# Side-chain requirements of a minibinder against MepB

An arginine projects from a strand of MepB, a protein from Bacillales, offering a binder both a positive charge to pair with and a long aliphatic stem to pack against. Here a 77-residue minibinder is edited at and around this site. All structures are modeled, so every effect on binding is a prediction, not a measurement.

Target sequence: MKDFYRTLSFMNETIYRPIGLLIGNIQAEEQNAKYKAGTFQLSHKTIRFRVANNTPNKIGQFVAVWKKDDENKNRPYTYDEALDLLVVTVFKNRYEYGQFIFPKDILLKNNLLKTDSTEGKMGFRVYPEWDRPESSQGLKTQKWQLRYFIDMKEKKRTELLKWFGQ

Starting binder: MLEVLTFEEFYEKYGGLFPPDDKLYSVAFAWIVYLVRNGITSKEALREYFAEAGLEYEFYEVLYDYEEAMRELEEAQ

Predicted complex (target, then binder):
């Protein structure tokens, strides 16, 4: 829980505030805390936030995106429960990182959200531009994900504004 | 119902076959393959085995990677 707020404070100071996006309505999530889970509002959009984790000897980083239902069982989020954007932060190292900015409709298209016709997923791997997957499935996944990826180098941070009507 | 090794028994018996630098994940992946081959095929049953072993959070990552590996094999055929 403390790691979520510290991570979000860093993102606000280095990304959101400098490019004019207003953060609010911050709530940490106990479930998925390993992935620094929480929600917040960023200007007019609702955000579900995660930091993905490395698995040694695996290409790509893993992130969990499940919740408990009314019977205390784990399940994927439904389309109706999804927020406007899922933001997954990935670190290359101490200084280099990026963010995937996934609109809810893109999550649905890729079977990450539950509906009557889709099962959704409890978690998935993300492949930032610096990963080189070798499997056919990894390459296919990276191909669609990179459309939503921003390397947070100083000169590229303003690309985030395209999700906010700017 | 087939008798299967617990994760601890499986780790003790086969853990030496895996590199030390992510041994837990590697053995857990091998264990889900072993469980499936011994007839434990439903996601809920697999989750219960992992939960009993104290590996419930590892389960979702291992399951994702297992299903991707199966799709990769199917596509290669």
């Amino acid at each position: 829980m403390k790691d979520f707020y510290r991570t979000l404070s860093f993102m606000n100071e280095t990304i959101y505030r400098p490019i004019g996006l207003l953060i609010g309505n911050i709530q940490a999530e106990e479930q998925n805390a390993k992935y620094k889970a929480g929600t917040f509002q960023l200007s007019h959009k609702t955000i579900r936030f995660r930091v993905a984790n490395n698995t040694p000897n695996k290409i790509g980083q893993f992130v969990a995106v499940w919740k408990k239902d009314d019977e205390n069982k784990n399940r994927p989020y439904t389309y109706d429960e999804a927020l406007d954007l899922l933001v997954v932060t990935v670190f290359k190292n101490r200084y280099e990182y990026g963010q995937f900015i996934f609109p809810k409709d893109i999550l649905l298209k890729n079977n990450l959200l539950k509906t009557d016709s889709t099962e959704g997923k409890m978690g998935f791997r993300v492949y930032p531009e610096w990963d080189r997957p070798e499997s056919s499935q990894g390459l296919k996944t990276q191909k669609w994900q990179l459309r939503y990826f921003i390397d947070m180098k100083e000169k590229k941070r303003t690309e985030l504004l395209k999700w906010f009507g700017q | 119902m087939l008798e299967v090794l617990t994760f601890e028994e499986f780790y003790e018996k086969y853990g030496g076959l895996f590199p030390p630098d992510d041994k837990l994940y590697s053995v857990a992946f091998a264990w889900i393959v072993y469980l499936v081959r011994n007839g434990i095929t439903s996601k809920e049953a697999l989750r219960e085995y992992f939960a009993e072993a104290g590996l419930e959070y590892e389960f979702y990552e291992v399951l994702y990677d297992y299903e991707e590996a199966m799709r990769e094999l199917e596509e290669a055929q």

The binder's helix 4 supplies most of the initial interface. Its Glu61 and Asp65 pair with the target's arginine, Arg125, while its Tyr60 and Tyr64 lie against neighboring aromatic residues. Further along, its Glu72 and Glu75 meet the target helix bearing Ser136, Gln137 and Lys140. A binder loop and helix 2 face the target loop from Thr55 to Lys58.

Each mutant is made from, and compared with, the working design, meaning the best so far. Edits always refer to binder positions.

## 1. Positions 22 and 64

D22N/Y64F is predicted to diminish binding. In the working design, loop residue Asp22 rests on the target's Pro56, and Tyr64 lies against its Phe62, Lys121, Phe124 and Arg125. The edits remove a charge and a hydroxyl while largely preserving shape, yet the mutant cannot be placed reliably, leaving the cause open.

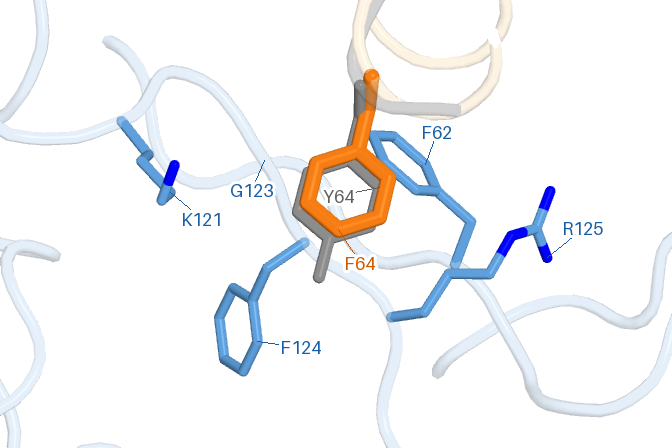
Y64F, with the old side chain gray, the new one orange, and target residues including Phe62, Phe124 and Arg125 blue. Here and below, any dashes link polar atoms that lie close in one sampled model; some don't hold up in repeat predictions, and the text doesn't count them.

## 2. Positions 68, 71 and 72

Predicted affinity is lower for E68P/R71E/E72H, whose pose is uncertain. Glu68 only grazes the target and Arg71 leans on its Gln137, but Glu72 hydrogen-bonds to the backbone of its Ser136 and Gln137. Histidine may not reproduce those bonds, and proline could distort helix 4.

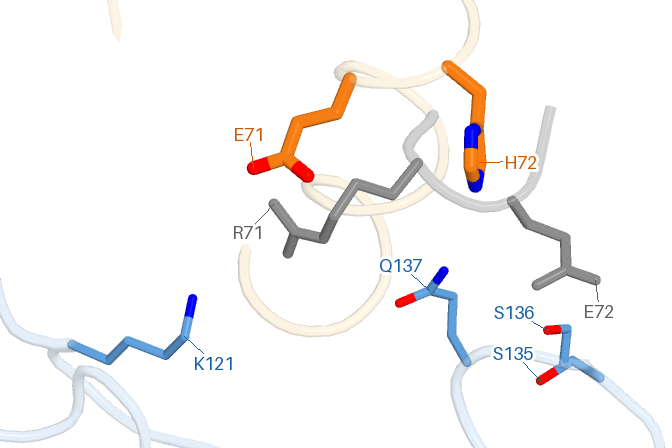
E72H and R71E, laid onto the earlier pose, near target Lys121, Ser136 and Gln137.

## 3. Positions 22, 72 and 75

D22M/E72Q/E75M brings a predicted loss. Three carboxylates disappear, including that of Glu75, which hydrogen-bonds to the target's Ser136 and Gln137 and forms a salt bridge with its Lys140. Methionine cannot replace that chemistry, a plausible cause, although no dependable pose emerges to support it.

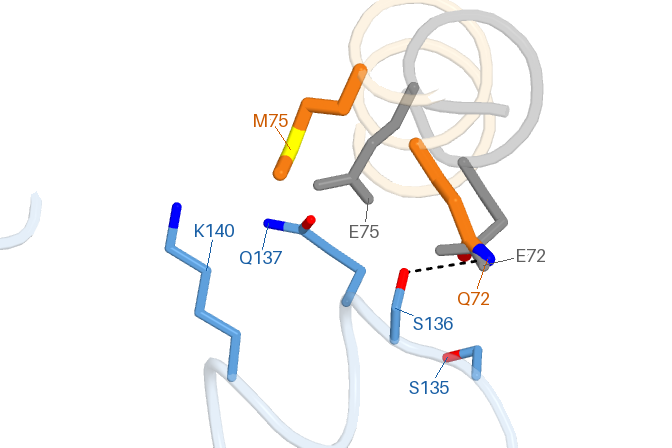
E72Q and E75M beside target Ser135, Ser136, Gln137 and Lys140.

## 4. Positions 61 and 64

The E61K/Y64F mutant is predicted to bind more weakly. The original Glu61 hydrogen-bonds to the target's Thr55 and pairs with its Arg125, which lysine would probably repel. With the binding mode unresolved, that effect cannot be separated from the removal of the Tyr64 hydroxyl.

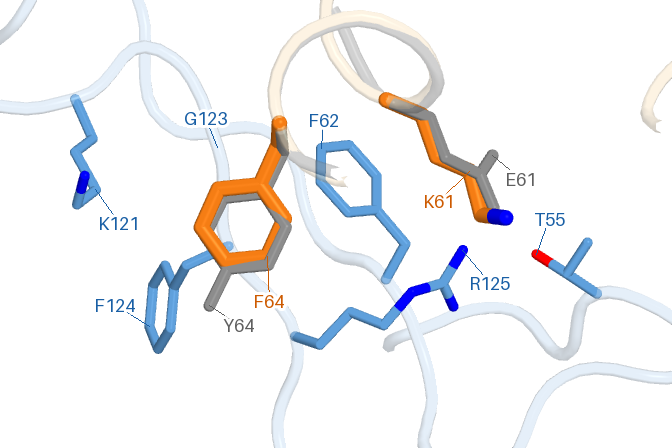
Y64F and E61K, laid onto the earlier pose, near target Thr55, Phe62 and Arg125.

## 5. Positions 65 and 68

D65L/E68A is predicted to be harmful. Asp65 forms salt bridges with the target's Lys58 and Arg125, whereas Glu68 merely brushes its Gln137 and Thr141. The mutant's placement is doubtful, but leaving a hydrocarbon opposite positive charges seems the likelier problem.

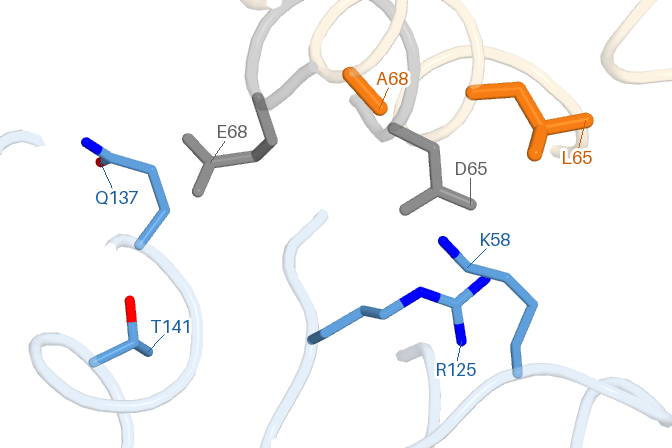
D65L and E68A, laid onto the earlier pose, near target Lys58, Arg125 and Gln137.

## 6. Positions 21 and 68

For D21V/E68L, predicted affinity is lower. Loop residue Asp21 hydrogen-bonds to the target's Asn57, which a valine side chain cannot do, and leucine makes the peripheral position 68 nonpolar. The model settles on no clear arrangement, so either edit could be responsible.

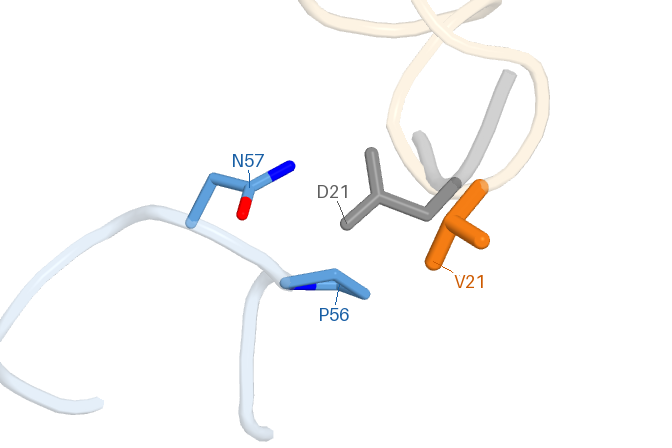
D21V, laid onto the earlier pose, beside target Pro56 and Asn57.

## 7. Positions 60 and 64

Y60F/Y64F is predicted to diminish binding and yields no trustworthy pose. Tyr60 lies against the target's Trp66 and Met122 and hydrogen-bonds to its Asn74. Both binder rings survive the edits, suggesting that at least one of the hydroxyls matters.

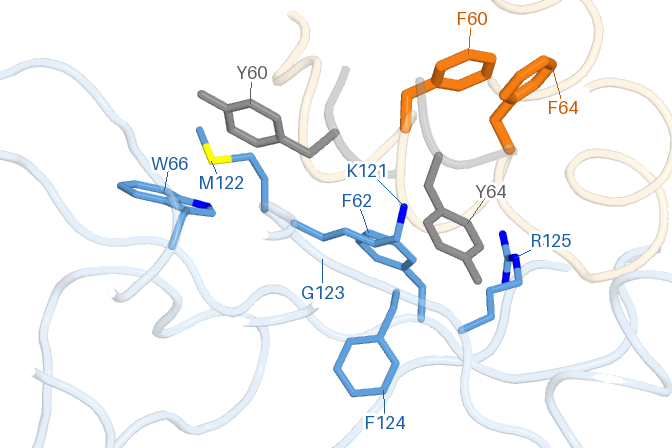
Y64F and Y60F, laid onto the earlier pose, near target Phe62, Trp66 and Arg125.

## 8. Positions 21 and 22

D21E/D22A is predicted to be harmless, leaving affinity about the same. Glu21 retains the hydrogen bond to the target's Asn57, and Ala22 rests on its Pro56 as aspartate did. This loop apparently tolerates a longer acid at 21 alongside an uncharged residue at 22. The starting binder remains the working design.

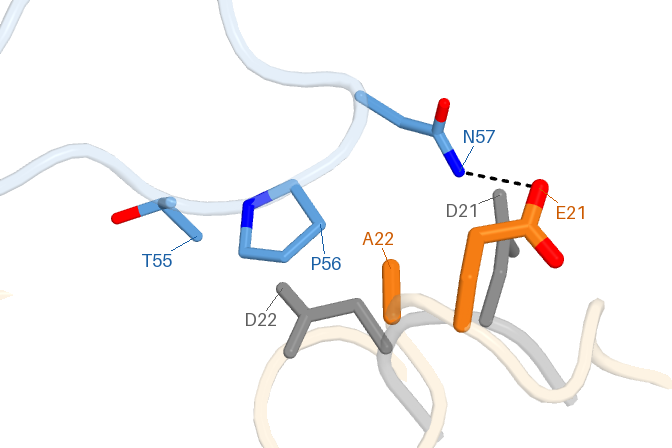
D22A and D21E beside target Thr55, Pro56 and Asn57.

## 9. Positions 2, 45 and 47

L2K/A45E/R47Y gives a predicted gain. None of the original residues, Leu2 near the N terminus or Ala45 and Arg47 in helix 3, steadily touches the target. Afterward only Tyr47 does, grazing its Asn74. The contacts do not explain the gain, and all three edits enter the working design.

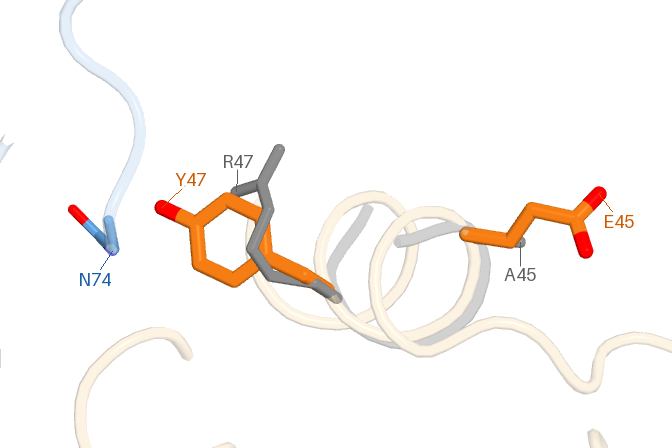
R47Y and A45E, with target Asn74.

## 10. Positions 22 and 64

On this new background, D22N/Y64F produces a large predicted loss. The working design has Asp22 on the target's Pro56 and Tyr64 on its Phe62, Phe124 and Arg125, while the mutant again lacks a credible pose. Y64F recurs in several mutants with lower predicted affinity, which casts suspicion on it, but it is never tested alone.

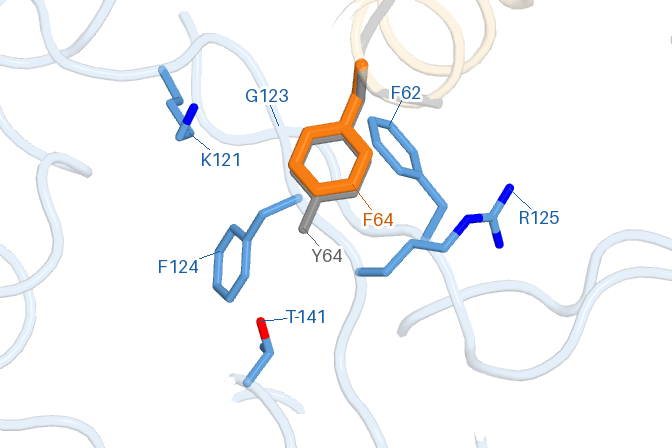
Y64F among target residues including Phe62, Phe124 and Arg125.

## 11. Positions 25 and 61

Y25D/E61F is predicted to bind more weakly. In helix 2, Tyr25 lies on the target's Thr55, whereas Asp25 only skims its Pro56. Phe61 still packs against the target's Thr55 and Phe62 but forfeits the hydrogen bond and the Arg125 salt bridge. The binder's Asp65 also loses its pairing with Lys58.

New packing appears, from the binder's Tyr57 to the target's Lys34 and Tyr35 and from its Tyr60 to Phe62, but seemingly does not compensate.

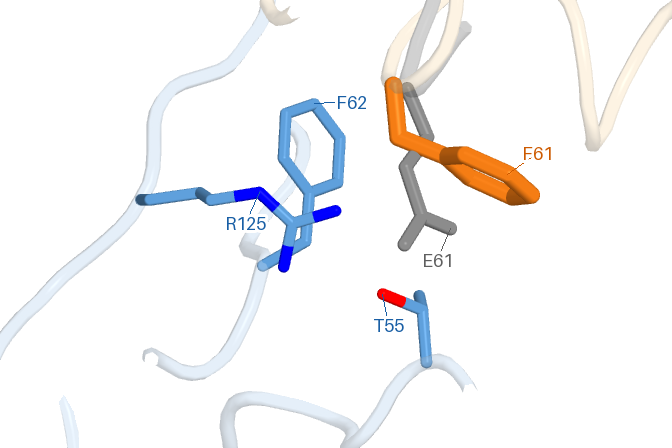
E61F beside target Thr55, Phe62 and Arg125.

## 12. Positions 22 and 44

D22A/E44D is predicted to boost binding, and both edits are kept. Ala22 retains the contact with the target's Pro56 and now also touches its Asn57, while position 44 in helix 3 makes no steady contact before or after. A small side chain may let the loop sit closer, but D22A brought no predicted gain alongside D21E, so the credit is uncertain.

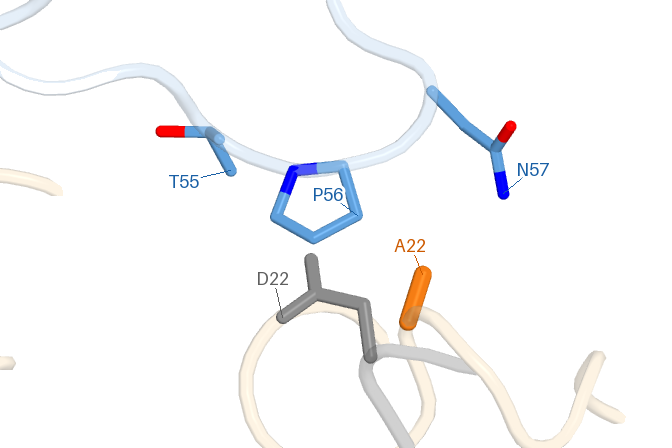
D22A beside target Thr55, Pro56 and Asn57.

## 13. Positions 52 and 72

Predicted affinity is essentially unchanged by E52A/E72D, which is not adopted. Position 52 in helix 3 stays off the interface. The shorter Asp72 keeps the backbone hydrogen bond to the target's Gln137 but gives up Ser135 and Ser136. The binder's Glu68 now packs against Gln137, perhaps offsetting the shorter reach.

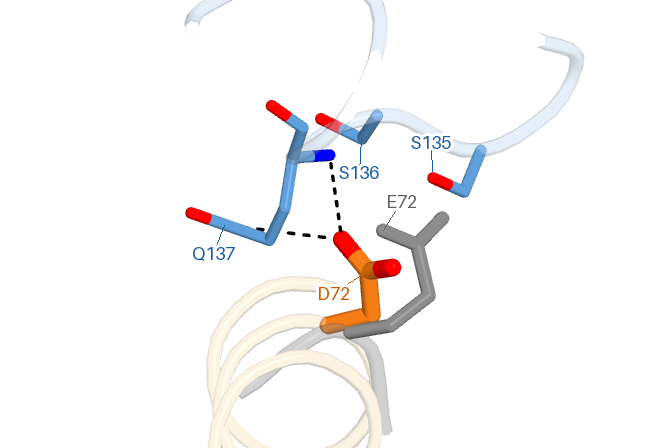
E72D beside target Ser135, Ser136 and Gln137.

## 14. Positions 57 and 71

Y57E/R71L is predicted to be helpful and becomes the working design. Arg71 sat close to the like-charged Lys121 of the target; leucine removes that proximity while still packing on Gln137. Glu57 trades the tyrosine's contact with the target's Trp66 for a faint one with its Lys34. Relief of repulsion is a reasonable explanation, although neither edit is isolated.

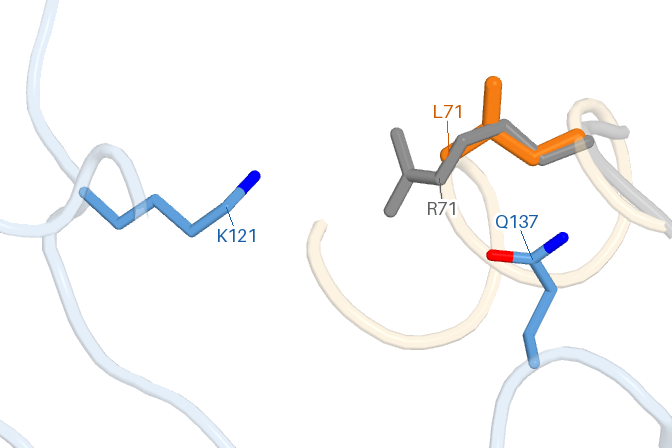
R71L beside target Lys121 and Gln137.

## 15. Positions 56, 57 and 68

E56F/E57N/E68D results in a predicted loss. Glu56 in helix 4 hydrogen-bonds to the target's Asn74 in the working design, whereas Phe56 finds no steady partner. Asn57 of the binder still grazes the target's Lys34, and Asp68 settles against its Gln137. Meanwhile the binder's Tyr64 leaves Phe124 and Arg125 for Met122 and Gly123, hydrogen-bonding to the Met122 backbone. The missing Asn74 bond and the shifted ring may both contribute.

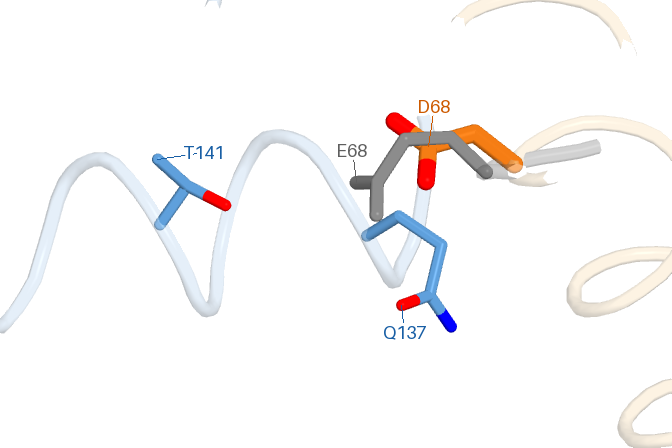
E68D beside target Gln137 and Thr141.

## 16. Positions 47, 61 and 68

Predicted affinity is far lower for Y47W/E61R/E68K, and the binder adopts a different pose. Trp47, replacing a tyrosine that hardly reached the target, lies against its Phe62, Ala64, Trp66, Met122 and Gly123. Arg61 loses the glutamate's hold on Thr55 and Arg125, and Lys68 makes no steady contact. Charge reversal opposite Arg125 plausibly disfavors the original pose, and the tryptophan's packing does not appear to make up for it.

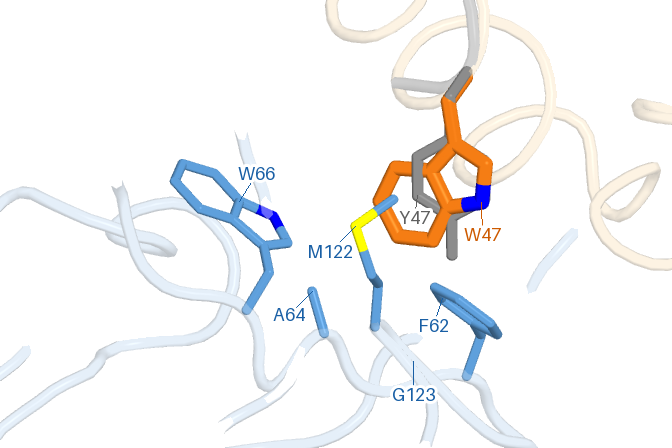
Y47W, with the old binder laid onto the new pose, near target Phe62, Trp66 and Met122.

## 17. Positions 25, 26 and 37

The Y25H/S26D/R37K mutant, edited entirely in helix 2, is predicted to bind more tightly and is retained. His25 keeps the tyrosine's contact with the target's Thr55 and adds Lys58. Asp26 hydrogen-bonds to its Asn57, where serine had no steady partner, and position 37 stays off the interface. In the binder's loop, the Asp21 backbone now bonds to Asn57 and Lys23 packs on Pro56. This fuller engagement of the target loop probably underlies the gain.

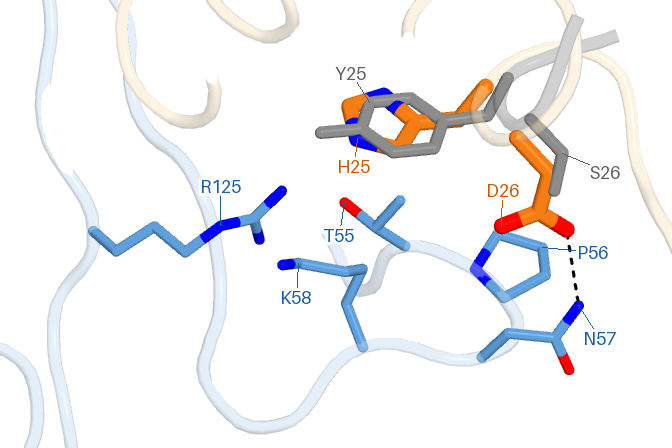
Y25H and S26D near target Thr55, Pro56, Asn57 and Lys58.

## The resulting design

The best design combines L2K/D22A/Y25H/S26D/R37K/E44D/A45E/R47Y/Y57E/R71L. Its predicted affinity is far higher than that of the starting binder, and its interface is modeled with confidence.

Final binder: MKEVLTFEEFYEKYGGLFPPDAKLHDVAFAWIVYLVKNGITSKDELYEYFAEAGLEEEFYEVLYDYEEAMLELEEAQ

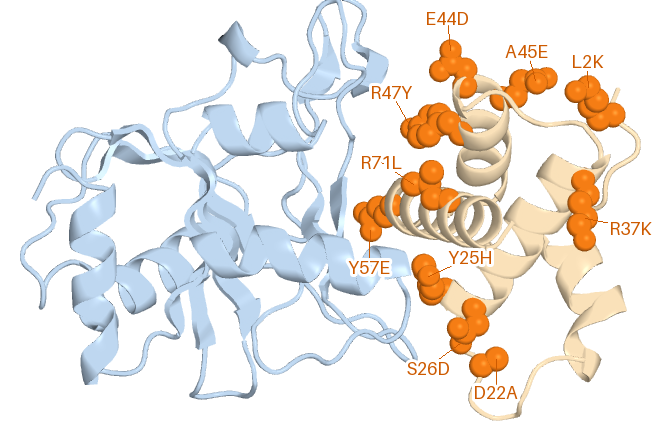
The whole final complex, with the target pale blue, the binder pale orange, and side chains that differ from the start as orange spheres.

## What MepB asks of a binder

Because edits always come in groups, preferences at single positions are inferences. The predictions favor a helix 4 that offers acids to the target's basic residues: Glu61 and Asp65 to Arg125, and Glu75 to Lys140. Position 72 suits a carboxylate of either length, bonded to the backbone at Gln137. Tyrosine is favored at 60, against the target's Trp66, Met122 and Asn74, and at 64, against its Phe62, Phe124 and Arg125. Leucine at 71 packs on Gln137 without bringing positive charge toward Lys121.

Opposite the target loop from Thr55 to Lys58, the predictions favor a small residue at 22, a ring such as histidine at 25, and hydrogen-bonding acids at 21 and 26.

They disfavor positive charge at 61, nonpolar replacements for the interface acids, phenylalanine in place of the central tyrosines, and proline within helix 4. Added aromatic packing is not predicted to help when it comes at the cost of the salt bridge between binder position 61 and Arg125.